# What Makes a Binder Better Against a Streptomyces AraC/XylS-Type Domain

The target is an HTH araC/xylS-type domain-containing protein from Streptomyces. Structures and outcomes here are all computed, none measured, so every statement about binding is a prediction.

Target sequence: MTEHPQPASRSRQGVIEAIRWTEDHLDQKFNVEDLAIRAHVSRKTFQRHFHAVTGSAPLEWLIARRIDLAKHLLETTNLPIRAVARRSGFHGESLFRYHWRRLMGGTPSAWRTHRSKDQQSA

Starting binder: NLFPRLPAATIRRLSPMDFQQLYVLKHMAYRRRVRRGRATAAQRADFARMRAFVADYERQNGPIPDPEEEDDEEDDEERAAFLARIA

## 1. Q21D/N61Y

What happens if the binder's Q21, on helix 2, becomes an acid, and N61, on helix 3, becomes an aromatic? The starting model has no settled placement on the target, so neither old residue has contacts to describe.

The variant is predicted to be helpful, and it becomes the current lead. The binder now has a defined placement: D21 rests against the target's L95 and hydrogen-bonds to its H99, while Y61 only grazes Q47. An acidic side chain plausibly suits the histidine, but the two edits came together and neither can take the credit alone.

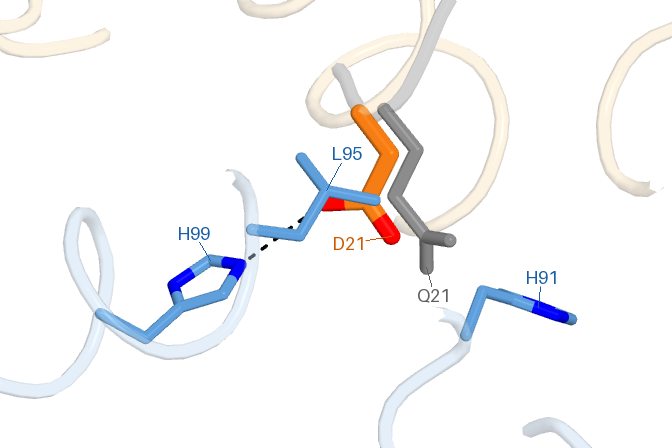
Close-up of Q21D, with the old side chain in gray, the new one in orange and the target's H91, L95 and H99 in blue. In every panel, a dashed line is a polar contact in that particular model; a bond that most other predictions lack is treated as absent in the text.

## 2. P16N/E68L/E70R/E78R

How does the binder respond to losing three acids at once? In the current lead, P16 at helix 2 lightly meets the target's L59. E68 and E70, in a loop, both lie along R101, and E70 forms a salt bridge with it. On helix 4, E78 sits against H91, G92 and S94, with hydrogen bonds to S94 and to the backbone of G92, S94 and L95.

The variant is expected to be a much weaker binder, so the current lead stays. The model finds no dependable placement, leaving no new contacts to read. A likely factor is charge: R70 would bring a positive side chain to a spot where E70 had paired with an arginine.

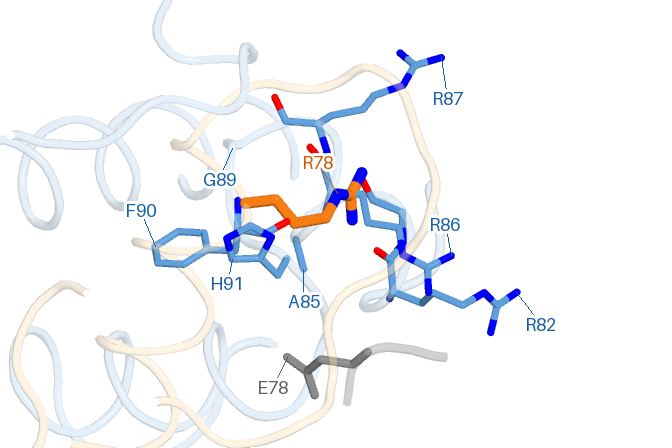
Close-up of E78R, laid onto the earlier design's pose, with the target's R82, A83, A85, R86, R87, G89, F90 and H91.

## 3. S15Y/E77Y

Do two tyrosines suit the edges of this interface? The binder's S15, in the loop before helix 2, just reaches the target's N31. E77, on helix 4, makes a salt bridge with R86.

This pair is expected to hurt badly, and the current lead is unchanged. The predicted docking becomes unreliable. Tyrosine is neutral at this position, so Y77 could not replace the salt bridge to R86, which may be part of the cause; the role of Y15 is unclear.

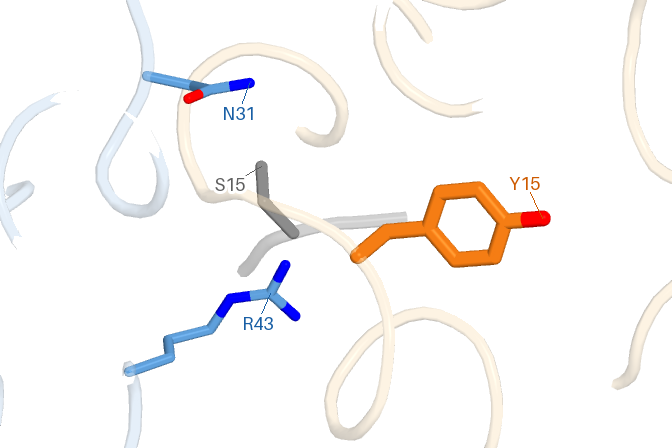
Close-up of S15Y, with the target's N31 and R43.

## 4. P16Y/P67W/E68Q/F82L

What do larger aromatics at two prolines do, alongside a neutral residue at 68 and a smaller one at 82? In the binder, P16 brushes the target's L59, P67 rests on Y98, E68 lies along R101, and F82 on helix 4 lightly meets H91.

The variant is predicted to be very harmful, and the current lead carries on. No trustworthy arrangement survives. E68Q removes a negative charge beside R101, a plausible contributor, but the contacts cannot say which of the four edits matters most.

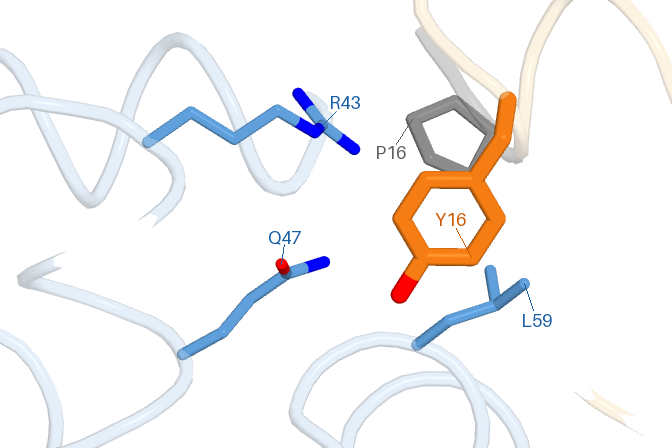
Close-up of P16Y, laid onto the earlier design's pose, with the target's R43, Q47 and L59.

## 5. S15D/Q43D

What if position 15 receives a short acid instead? The binder's S15 still only skims the target's N31, and Q43, on helix 3, has no steady contact with the target.

The variant is expected to enhance affinity and becomes the current lead. D15 now sits against N31 and V32, and its side chain hydrogen-bonds to the backbone of V32 and E33. D43 still has no steady contact. Nearby, E68 gains a salt bridge with R101 and E69 settles against R97 and Y98, while E70 lets go of R101. The new bonds from D15 are the likeliest reason for the gain, though Q43D came with it.

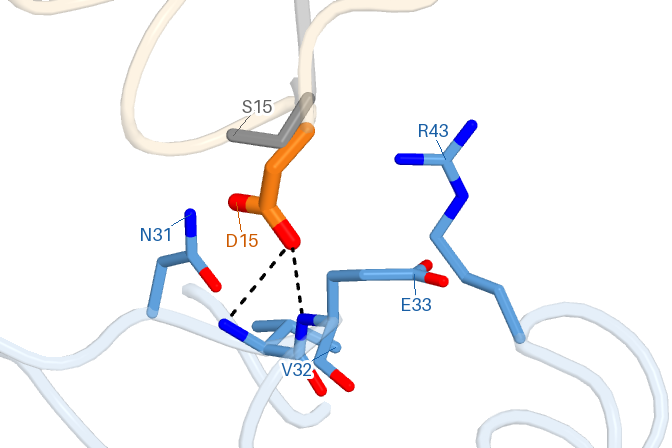
Close-up of S15D, with the target's N31, V32, E33 and R43.

## 6. D15L/I64K

Could a greasy side chain do the work of D15? In the current lead, D15 touches the target's N31 and V32 and bonds to the backbone of V32 and E33. The binder's I64, in a loop, lightly meets Y98.

The variant is expected to reduce affinity sharply, so D15 and I64 remain. The model loses its grip on where the binder sits. Leucine's side chain cannot form hydrogen bonds, which may explain part of the drop; I64K is not tested separately.

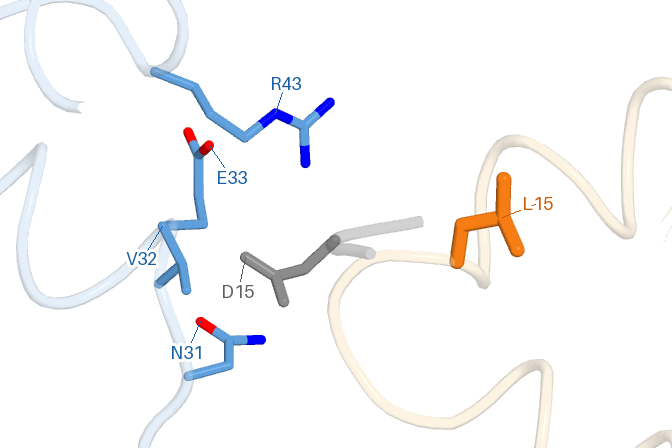
Close-up of D15L, laid onto the earlier design's pose, with the target's N31, V32, E33 and R43.

## 7. E68D/E74I

Does the length of an acid matter at position 68? The binder's E68 lies along the target's R101 and pairs with it in a salt bridge. E74, also in the loop, has a salt bridge with R82.

The variant is predicted to be harmful, though less so than the sharpest drops, and the current lead holds. D68 still touches R101 but without the salt bridge, and I74 only grazes S94. E70 picks up a salt bridge with R101 and E78 gains hydrogen bonds to S94, yet E69 loses its contacts with R97, Y98 and R101. Aspartate is shorter than glutamate, which may cost it the pairing, while isoleucine has no charge to offer R82.

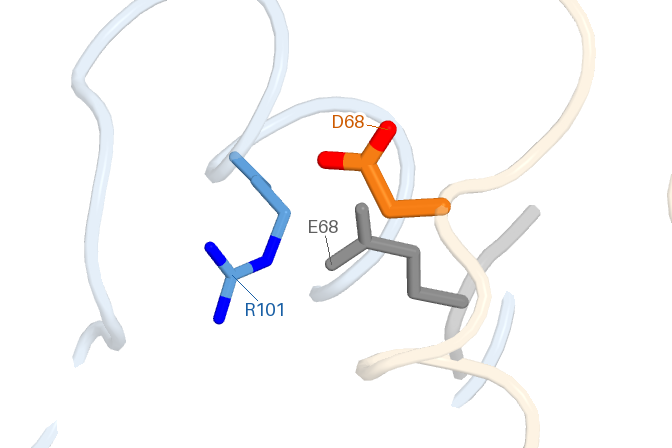
Close-up of E68D, with the target's R101.

## 8. R13N/M28D/E68I/E69Q

What if the acids at 68 and 69 become neutral while a new acid appears at 28? The binder's R13, on helix 1, grazes the target's R43, and M28, on helix 2, rests on S94. E68 and E69 both form salt bridges with R101, and E69 also lies against R97 and Y98.

The variant is expected to be a far weaker binder, and the current lead stands. Its modelled placement is too uncertain to give contacts. Neither isoleucine nor glutamine can make a salt bridge with R101, a likely part of the loss.

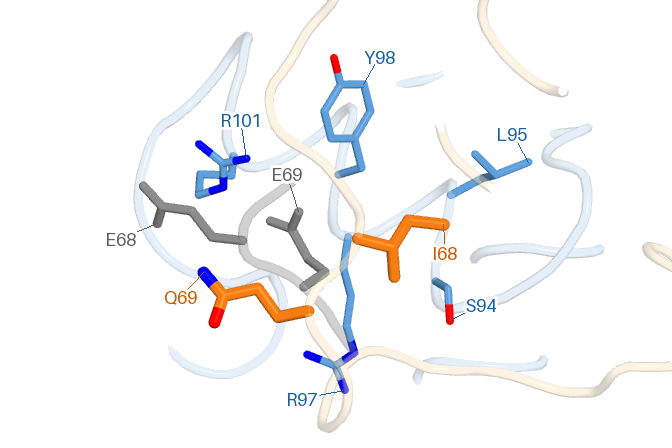
Close-up of E69Q and E68I, laid onto the earlier design's pose, with the target's S94, L95, R97, Y98 and R101.

## 9. D66T/D75N

Is polarity enough at two loop positions, or does charge count? The binder's D66 skirts the target's Y98 and R101. D75 has a salt bridge with R82, sits against G92, and hydrogen-bonds to S94 and to the backbone of E93 and S94.

The edits are expected to hurt greatly, so both aspartates stay in the current lead. The variant has no reliable docked model. Asparagine can still hydrogen-bond but carries no charge, so the lost pairing with R82 is a reasonable suspect.

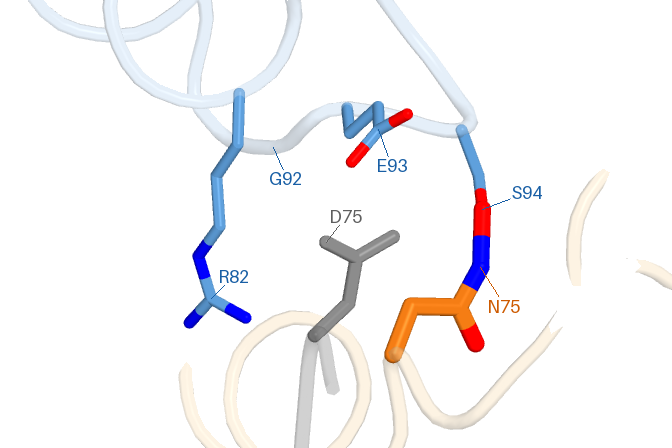
Close-up of D75N, with the target's R82, G92, E93 and S94.

## 10. L14K/E69A

What does position 69 need from its side chain? The binder's E69 lies against the target's R97, Y98 and R101 and has a salt bridge with R101. L14, in the loop before helix 2, only just meets R43.

The variant is predicted to be severely harmful, and the current lead is kept. The docked arrangement no longer holds together in the model. Alanine is small and uncharged, so it cannot replace that salt bridge; K14 would also bring a positive charge towards R43.

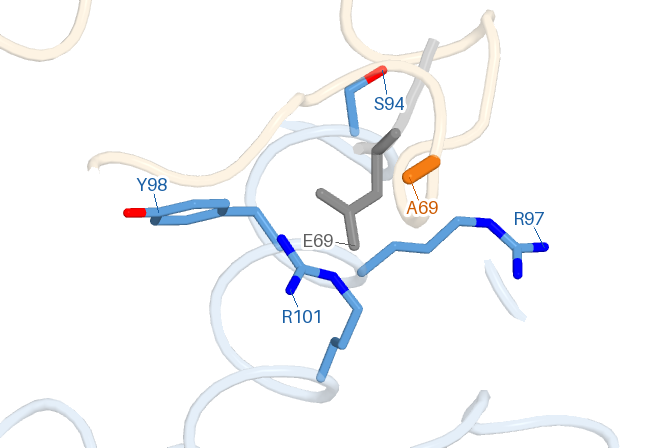
Close-up of E69A, laid onto the earlier design's pose, with the target's S94, R97, Y98 and R101.

## 11. D15I/Y57Q

How does a branched, greasy residue fare at position 15? The binder's D15 still touches the target's N31 and V32 and bonds to the backbone of V32 and E33. Y57, on helix 3, slightly touches L59.

This variant, too, is expected to be a much weaker binder, and the current lead does not change. No firm placement emerges. Like leucine, isoleucine has no side-chain hydrogen bond to offer, a likely handicap here, although Y57Q may also contribute.

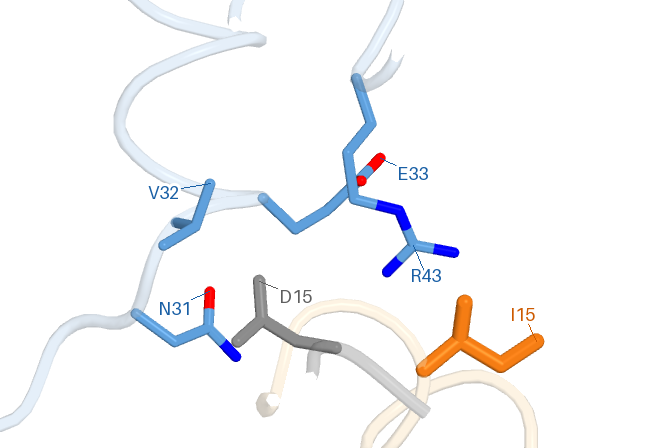
Close-up of D15I, laid onto the earlier design's pose, with the target's N31, V32, E33 and R43.

## 12. V24I/A41D

Does one extra carbon help in a greasy contact? The binder's V24, on helix 2, sits against the target's L95 and Y98. A41, on helix 3, has no steady contact.

The variant is predicted to be harmless but no improvement, so the current lead stays. I24 keeps both of V24's contacts, and D41 remains without any. Elsewhere, D21 loses its hydrogen bond to H99 and E69 its contacts with Y98 and R101. Valine and isoleucine are similar in character, which fits the small effect.

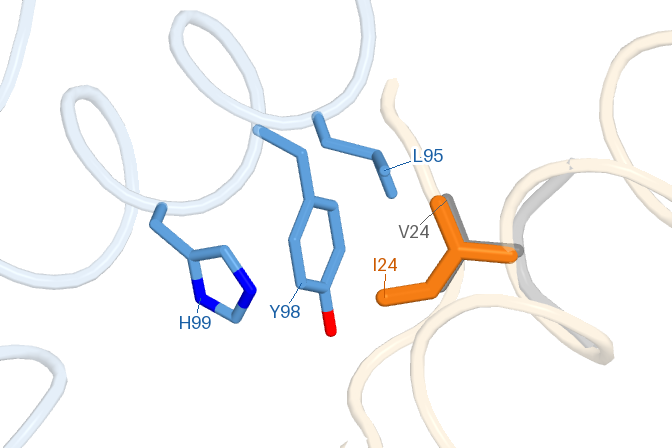
Close-up of V24I, with the target's L95, Y98 and H99.

## 13. M17R/P67Y

What happens when a charge enters a greasy patch? The binder's M17, on helix 2, nestles among the target's L59, L62 and I63. P67, in the loop, rests on Y98.

The variant is expected to weaken binding severely, and the current lead remains. The model offers no dependable pose. Arginine's charge is a poor match for three greasy neighbors, a probable factor, though P67Y is not separated from it.

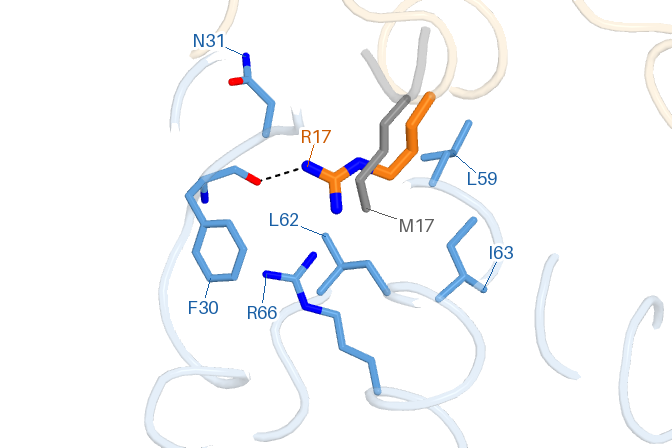
Close-up of M17R, with the target's F30, N31, L59, L62, I63 and R66.

## 14. Q20L/Q60E/P65R/D66E

Can four edits around the rim work together? The binder's Q20, on helix 2, lightly meets the target's L59, E60, I63, H99 and R102. Q60, on helix 3, has no steady contact. In the loop, P65 touches R102 and makes a backbone hydrogen bond to Y98, while D66 skirts Y98 and R101.

The variant is expected to be a stronger binder and becomes the current lead. L20 now rests on H99, E60 grazes Q47, R65 keeps both of P65's contacts, and E66 meets only Y98. M17 also reaches N31, D71 bonds to S94, and E78 pairs with K29, but D72 gives up its salt bridge with R82. The firmer contact from L20 may help; no single edit is isolated.

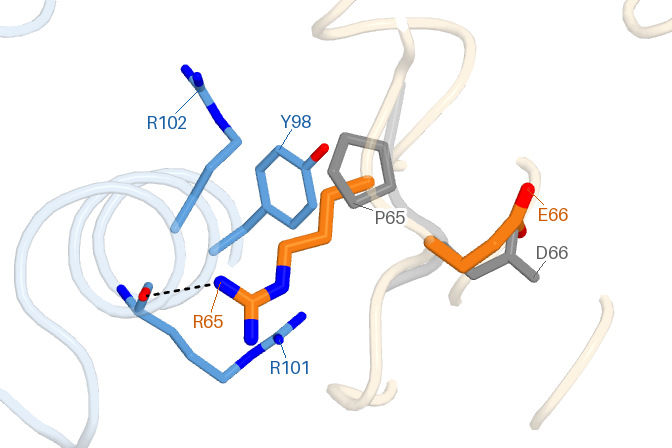
Close-up of P65R and D66E, with the target's Y98, R101 and R102.

## 15. D15S/L20K

What if serine returns to position 15 and a base takes position 20? The binder's D15 touches the target's N31, V32 and E33 and bonds to the backbone of the last two, despite the like charge of E33 nearby. L20 rests on H99.

The variant is predicted to be very harmful, so the current lead stands. Here the docked model survives: S15 merely grazes N31, while K20 keeps H99 and gains a salt bridge with E60, but sits near the like-charged R102. E68 and E69 lose their salt bridges with R101, though E70 gains one. The lost backbone bonds at 15 are a likely cost, one that K20's new pairing does not appear to repay.

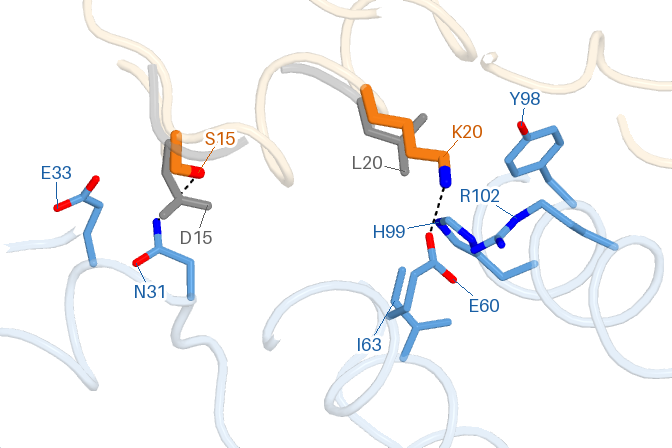
Close-up of D15S and L20K, with the target's N31, E33, E60, I63, Y98, H99 and R102.

## 16. M28T/Y61I/P67I/E68Y

How much do these four contact residues tolerate? The binder's M28 sits against the target's S94 and Y98, Y61 grazes R43 and Q47, P67 rests on Y98, and E68 lies along R101 with a salt bridge.

The variant is expected to hurt badly, and the current lead is retained. Its placement on the target cannot be pinned down. Neutral Y68 cannot replace the salt bridge, a plausible contributor among four simultaneous edits.

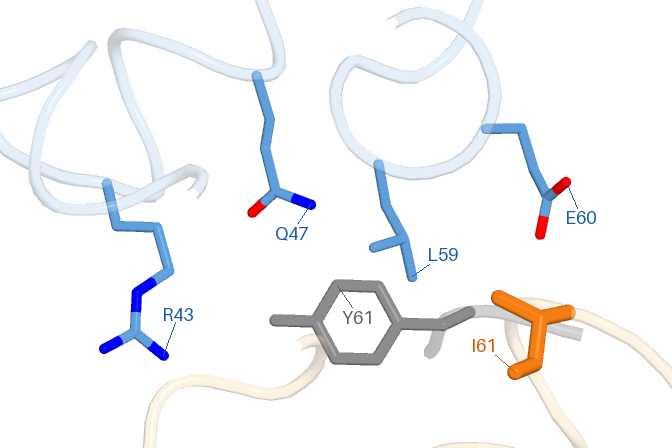
Close-up of Y61I, laid onto the earlier design's pose, with the target's R43, Q47, L59 and E60.

## The overall best

The overall best is the Q20L/Q60E/P65R/D66E variant, which also carries Q21D/N61Y and S15D/Q43D. It is predicted to be a far stronger binder than the starting design, and its modelled placement is well defined.

Final binder: NLFPRLPAATIRRLDPMDFLDLYVLKHMAYRRRVRRGRATAADRADFARMRAFVADYEREYGPIREPEEEDDEEDDEERAAFLARIA

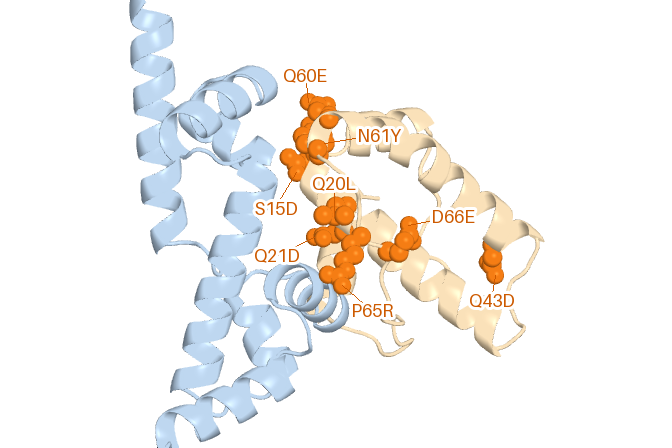
The whole final complex, with the target in pale blue, the binder in pale orange and the side chains that differ from the start shown as orange spheres.

## What this target wants from a binder

The predictions favor a short acid at binder position 15, where D15 bonds to the backbone of the target's V32 and E33. Tyrosine, leucine, isoleucine and serine all fare much worse there, each alongside another edit.

Along helix 2, they favor greasy side chains facing the target's greasy and aromatic residues: M17 at L59, L62 and I63, V24 at L95 and Y98, and M28 at S94 and Y98. Isoleucine is tolerated at 24. Avoid charge at 17 and, less certainly, at 28, where threonine also belongs to a losing set. L20 suits H99 better than lysine does in these models, and D21 adds a hydrogen bond to H99.

In the loop, keep glutamates at 68 and 69 to meet R101. Every replacement tried at either position lowers the prediction, even aspartate at 68, though always in company. Acids at 75, 77 and 78 also look worth keeping, since every variant that removes one does much worse. P67 is best left alone: tryptophan, tyrosine and isoleucine all sit in losing sets, for reasons the contacts do not explain.